# Shaping a minibinder against Rho termination factor

An arginine ends the target chain, offering a long, positively charged side chain at a site built from helices and loops. The target is a bacterial Rho termination factor, possibly a single domain of it, and the binder is a helical miniprotein of 94 residues.

Target sequence: MAKGHGSSIKDDKLYGDLRDEGMSKEKAARIANAKAAGTIDHDSTPLEDRTRDELYDQAKEIGIEGRSDMTKDELVEAIRNHR

Starting binder: SKKRELLAAILVQSAMLDYYFENIKHIKSRKAKKKYLSKVAKKQKKKLKKRGLKIKKPLSDYVDIFLDVMDKYGGFEDEVMADLIPKIEELIAQ

Here is the predicted structure of the unmutated complex.
Amino acid sequence: MAKGHGSSIKDDKLYGDLRDEGMSKEKAARIANAKAAGTIDHDSTPLEDRTRDELYDQAKEIGIEGRSDMTKDELVEAIRNHR
Amino acid sequence: SKKRELLAAILVQSAMLDYYFENIKHIKSRKAKKKYLSKVAKKQKKKLKKRGLKIKKPLSDYVDIFLDVMDKYGGFEDEVMADLIPKIEELIAQ
Repeated sequence: MAKGHGSSIKDDKLYGDLRDEGMSKEKAARIANAKAAGTIDHDSTPLEDRTRDELYDQAKEIGIEGRSDMTKDELVEAIRNHR
Repeated sequence: SKKRELLAAILVQSAMLDYYFENIKHIKSRKAKKKYLSKVAKKQKKKLKKRGLKIKKPLSDYVDIFLDVMDKYGGFEDEVMADLIPKIEELIAQ
């Protein structure tokens, strides 16, 4: 199927291979783009070792609601469980 | 080939990620998580072998890579996959 890869696809061969194995269009595109980009700005320190302020900023970036009322441990839990 | 081995490894990682969020995301023990994920990885490896996609490196190494990445980035899927892929490529290259 050559039509409608969805959003911009950086690695068409990987995308196609994943689709051939039954992966959804959205998931295959996310994986193929992640491989091609190679870069997401992220902290290499384990979550439990980050400061509350760093965890708050990460929670804000990914859209976790109620974060201003969360302790450090609650922020870690919320980030780990976010999908 | 190394390209097909990478495809198989990505499919194993994806299966573990889906299982993680559906079943064990709230479990805190690394040992308990590893036990469940090892079963998932083994099942996926058998499925992939039937399709001609072979995993040649120890599944425990793939599970360890998965858990290390989850500890760093939590469950934000784009960051997880972007970090997983280079690490599994490095493992396969050994």

Every structure and outcome here is computed, and none comes from an affinity measurement.

That terminal arginine, target R83, initially forms salt bridges with binder D18 and E77 and packs against binder F21. The binder's helix 1 lies along target L14, L18, E21 and K27, while helix 4 follows target R30, I31, A34 and K35. The end of helix 3 and the following loop reach target H42, L47 and I62. Each candidate is made from, and compared with, the best design so far, called the parent.

## Around the target's arginines

The first candidate changes D to E at position 78, in helix 4, and is predicted to be harmless. Binder D78 packs against target R30 and forms a salt bridge with it, whereas the longer glutamate only grazes R30, N33 and A34. The bridge therefore seems dispensable in this parent, which stays in place.

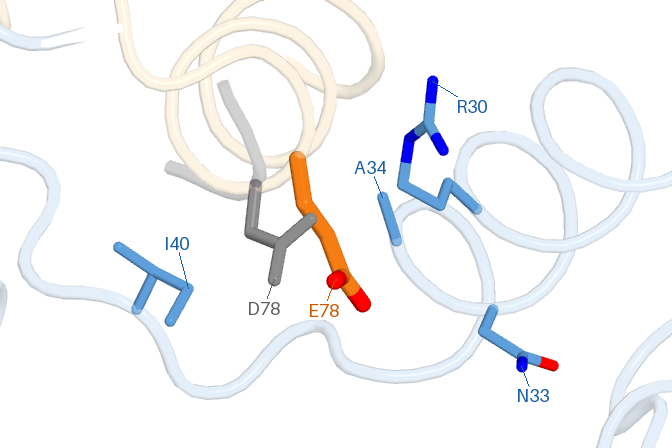
D to E at position 78 beside target R30, N33 and A34, with the old side chain in gray, the new one in orange and target residues in blue. These views use one predicted model apiece and draw its polar contacts as dashes; the description keeps to bonds found in a majority of the models.

Combining D to E at position 71, in helix 3, with G to V at position 75, in the following loop, leaves computed binding about level. The original residues make backbone hydrogen bonds with target L47 and I79, respectively. In a shifted pose, binder E71 bonds through its backbone to target R80, and V75 has no lasting partner. Binder Y73 picks up target T45 and P46, but D18 loses its bridge to target R83. Gains and losses may cancel, and neither mutation is kept.

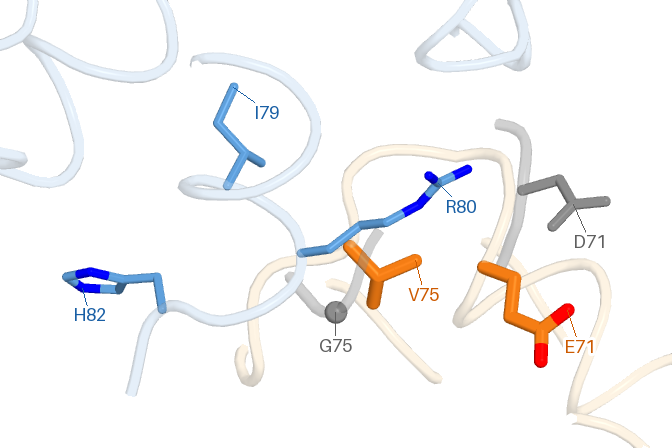
D to E at position 71 and G to V at position 75, near target I79, R80 and H82.

K to N at position 25, in the loop after helix 1, is predicted to be harmless. Both side chains merely brush target N81. Binder D18 and E77 each lose their salt bridge to target R83 without an evident cost, suggesting that this parent does not depend on those pairings. The lysine stays.

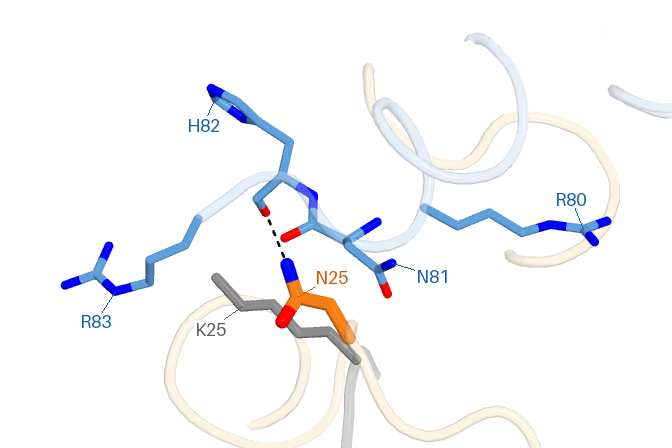
K to N at position 25, alongside target N81 and R83.

## Along the target's helical face

With S to K at position 14, in helix 1, and E to I at position 89, in helix 4, computed binding goes down sharply. In the parent, binder S14 hydrogen-bonds to target K27 and E89 lies at the edge of target K35. The candidate cannot be placed reliably, so its contacts are unknown. Setting one lysine against another while removing an acid near target K35 plausibly worsens the charge match, but the mutations cannot be judged separately. Both are dropped.

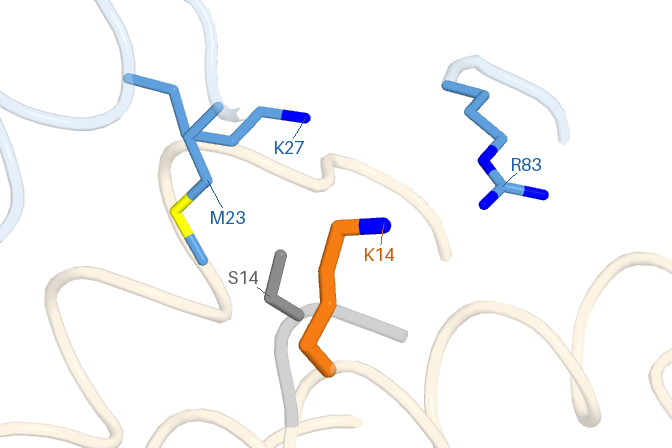
S to K at position 14, with target M23, K27 and R83.

L to Y at position 53, in the loop after helix 2, together with I to S at position 85, in helix 4, is predicted to be harmful. Binder L53 packs against target E21, and I85 against target K35. Again, no trustworthy pose emerges. Tyrosine may be too bulky, or serine too small and polar to cover the lysine's hydrocarbon stem. The parent stands.

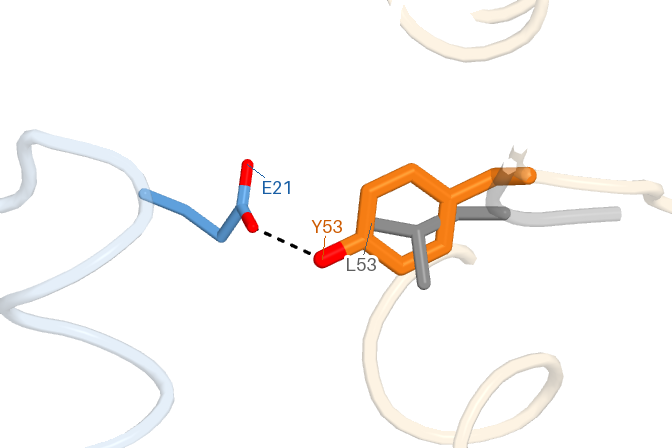
L to Y at position 53, next to target E21.

Computed binding hardly moves with I to L at position 10, in helix 1, and R to H at position 51, in helix 2. The leucine keeps the isoleucine's contact with target L14 and also reaches I31. The histidine replaces a salt bridge to target E21 with a hydrogen bond. Each broadly preserves its predecessor's role, which may explain the tolerance. Neither is carried forward.

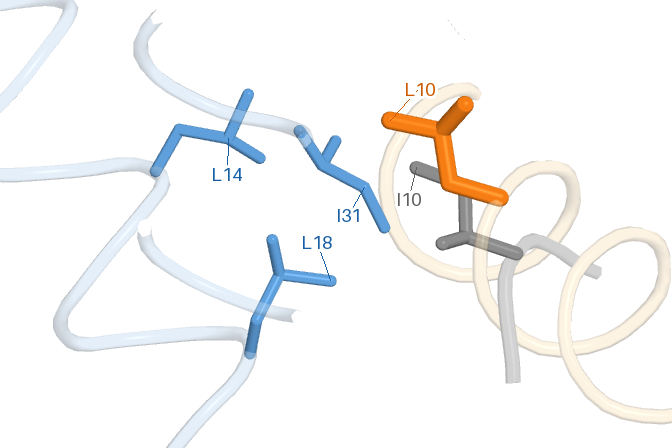
I to L at position 10, among target L14, L18 and I31.

P to E at position 86, in helix 4, is predicted to be helpful. The proline has no consistent target partner, and the glutamate only skims target H42. Elsewhere, binder F76 gains packing with target E61, E77 with target R30, and M81 with target A34. Proline cannot donate the backbone hydrogen bond a helix normally uses, so replacing it may let helix 4 settle more closely against the target. This candidate becomes the parent.

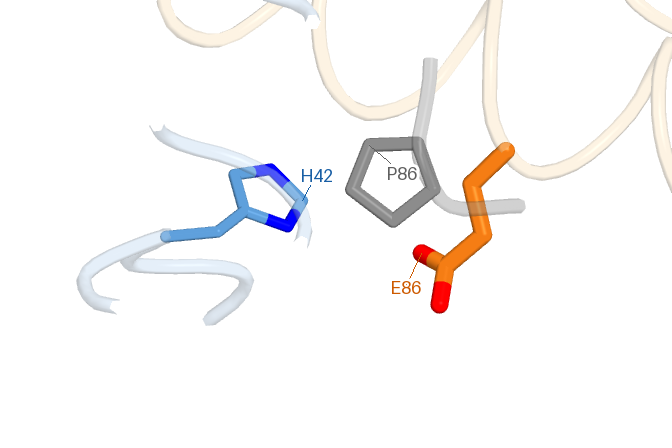
P to E at position 86, near target H42.

Computed binding goes up with M to W at position 81 and A to V at position 82, both in helix 4. The methionine lies against target I31 and A34, while the tryptophan covers R30 and I31. The alanine meets target A34 and G38, while the valine reaches A34, T39 and I40. Binder L6 also gains target K35, although some contacts go, including binder L11 with target L18. Larger hydrophobic side chains probably fill this surface better, though their separate contributions are unknown. Both enter the parent.

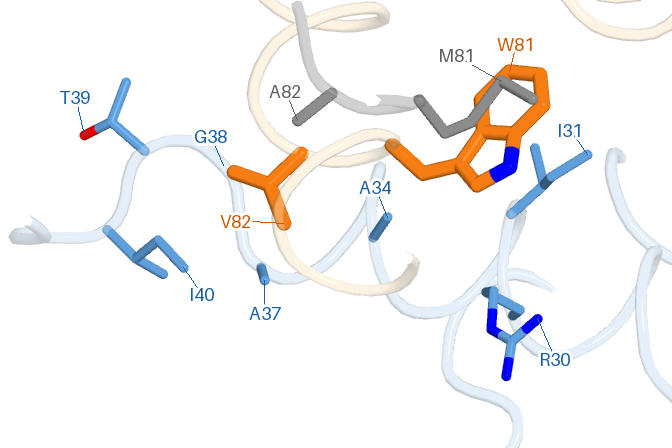
M to W at position 81 and A to V at position 82, against target R30, I31, A34, T39 and I40.

## Between the target's helices and loops

The next candidate pairs S to D at position 14 with F to L at position 76, in the loop before helix 4, and is predicted to be helpful. Binder D14 turns the serine's hydrogen bond with target K27 into a salt bridge and packs against M23 and K27. An acid suiting this spot fits the earlier loss in the candidate carrying lysine here. Binder F76 rests on target E61 and I62, whereas leucine nestles among L47, Q58, I62 and I79, a largely hydrophobic pocket. Either mutation could account for the gain, and both are retained.

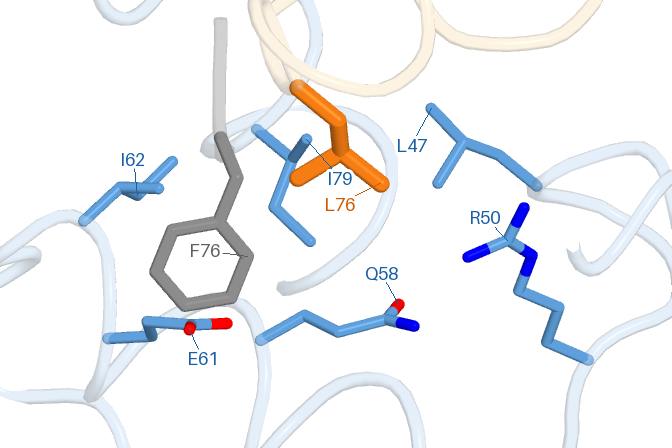
F to L at position 76, with target L47, Q58, E61, I62 and I79.

With Q to A at position 44, in helix 2, and M to I at position 70, in helix 3, computed binding goes up. Position 44 has no regular target contact before or after, and either residue at position 70 only grazes target R80. The contacts do not explain this result, though an effect on the binder's own fold is possible. The pair joins the parent.

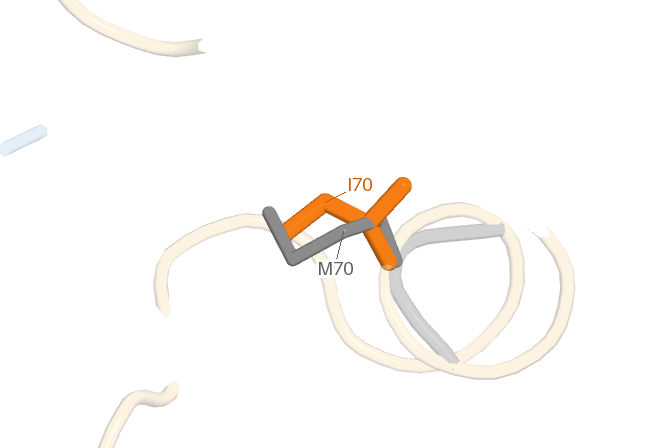
M to I at position 70, with no target residue close enough to be drawn.

Y to Q at position 73, in helix 3, combined with W to I at position 81 is predicted to be very harmful. Binder Y73 hydrogen-bonds to target H42 and packs against H42 and S44. Glutamine keeps a bond to H42 and adds bonds to target R50 and the D43 backbone, but loses the packing. Isoleucine at position 81 retains target I31 and gives up R30. Binder L76 also loses target L47, and E79 its bridge to target R50. New hydrogen bonds apparently cannot make up for these losses, so both aromatic residues stay.

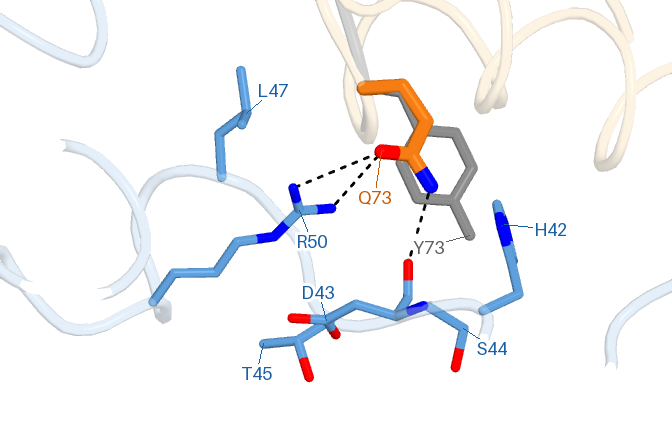
Y to Q at position 73, beside target H42, D43, S44 and R50.

Computed binding goes down steeply with L to H at position 7, in helix 1, and K to F at position 72, in helix 3. Binder L7 packs against target D17 and L18, while the more polar histidine meets L14 and D17. Binder K72 packs against target P46 and hydrogen-bonds to the backbone of S44 and L47. Phenylalanine lies along target S44, T45 and P46 and makes a backbone bond to R50, but those earlier bonds disappear, as does binder L76's contact with target L47. Either poorer hydrophobic packing or a disturbed fit at the loop could be responsible. Neither mutation is kept.

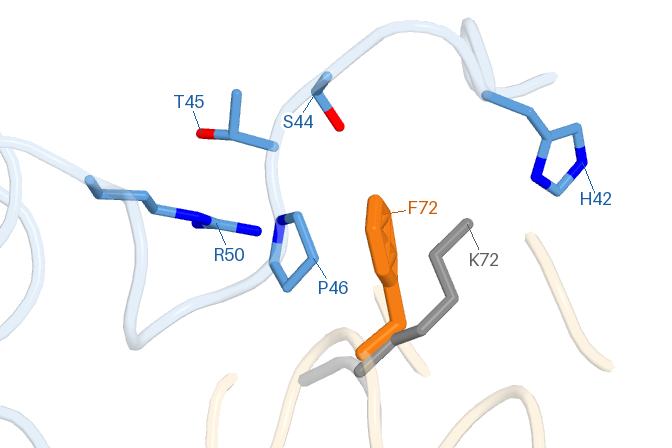
K to F at position 72, along target S44, T45, P46 and R50.

## The target's basic side chains and the nearby pocket

E to Y at position 77 with D to E at position 83, both in helix 4, is predicted to be harmful. Binder E77 forms salt bridges with target R30 and R83, while tyrosine packs against both without pairing their charges. Either acid at binder position 83 sits just at the fringe of target H42. The lost bridges are the likelier cause, although the mutations are not tested apart. The parent is unchanged.

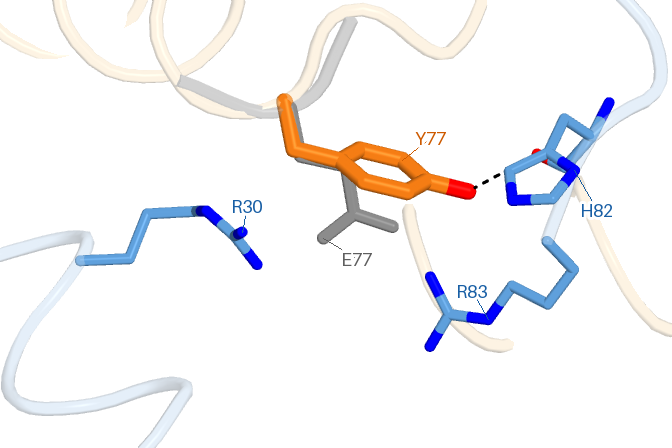
E to Y at position 77, with target R30, H82 and R83.

On its own, D to A at position 18, in helix 1, makes computed binding go down by a large margin. Binder D18 bridges target K27 and R83, whereas alanine scarcely reaches R83. Because earlier candidates lose the R83 bridge without harm, the K27 bridge, or the loss of both together, may be what matters. The aspartate stays.

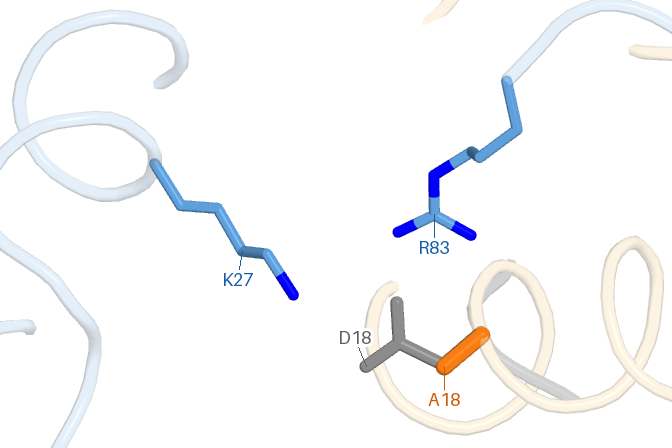
D to A at position 18, facing target K27 and R83.

F to L at position 21, also in helix 1, is predicted to be harmful. Both residues pack against target R83, so a change of partner does not account for the result. A flat aromatic ring may suit arginine's planar, charged tip better than a branched aliphatic chain does. Phenylalanine is retained.

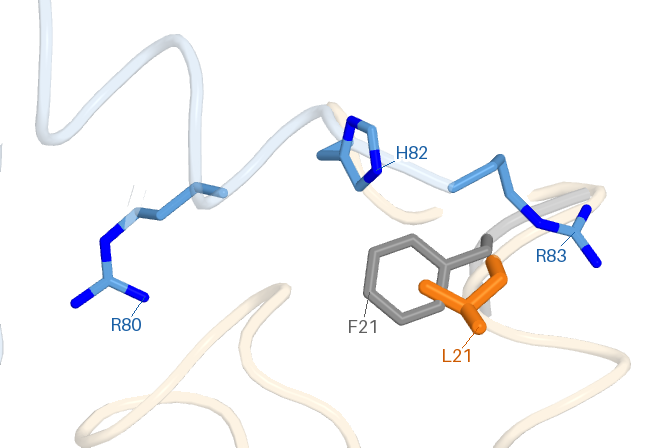
F to L at position 21, near target R80, H82 and R83.

For L to F at position 76 plus E to F at position 79, in helix 4, computed binding goes down heavily. The restored F76 returns to target E61 and I62, giving up leucine's contacts with L47, Q58 and I79. Binder F79 keeps the glutamate's contact with target H42 and adds I40, but cannot form its salt bridge to R50. Backbone bonds from binder K72 to target L47 and binder G75 to target I79 also vanish. This agrees with a preference for leucine in the pocket without isolating it. Both mutations are discarded.

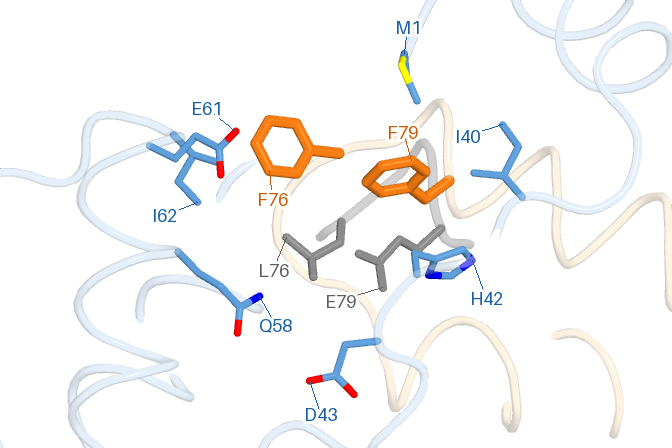
L to F at position 76 and E to F at position 79, with target I40, H42, Q58, E61 and I62.

D to N at position 78 is predicted to be harmless. The salt bridge to target R30 becomes a hydrogen bond, and binder H26 gains a bond to target N81. Together with the glutamate variant, this suggests that position 78 needs no salt bridge, perhaps because binder E77 can also engage target R30. The parent keeps its aspartate.

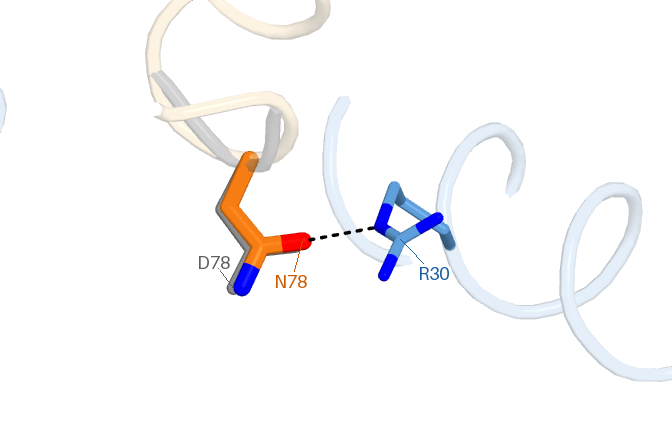
D to N at position 78, beside target R30.

## What this target asks of a binder

The best design carries S to D at position 14, Q to A at 44, M to I at 70, F to L at 76, M to W at 81, A to V at 82 and P to E at 86. Its predicted binding is far better than that of the starting design, and its interface is modelled with confidence.

Final binder: SKKRELLAAILVQDAMLDYYFENIKHIKSRKAKKKYLSKVAKKAKKKLKKRGLKIKKPLSDYVDIFLDVIDKYGGLEDEVWVDLIEKIEELIAQ

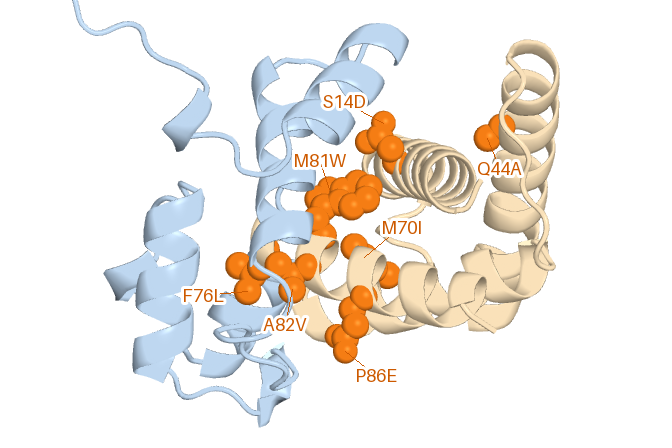
The whole final complex, with the target in pale blue, the binder in pale orange and side chains that differ from the start as orange spheres.

The predictions favor acids facing the target's basic residues. The clearest case is binder D18, between target K27 and R83. Evidence from paired mutations also supports binder D14 at target K27, E77 at target R30 and R83, and E79 at target R50.

They also favor packing matched to each surface. An aromatic ring at binder position 21 suits target R83. With less certainty, since they change only in pairs, binder Y73 suits target H42, L76 the pocket of target L47, I62 and I79, and W81 and V82 the stretch from target R30 to T39. Binder L7, K72 and I85 are worth preserving on the same terms, while positions 10, 25, 51 and 78 tolerate the substitutions tried.

The predictions argue against proline at binder position 86, a positive charge facing target K27, and stripping the acid from position 18. They also caution against trading aromatic packing for extra hydrogen bonds, or adding bulky rings at positions 72, 76 and 79, where the parent already fits the target's loop and pocket.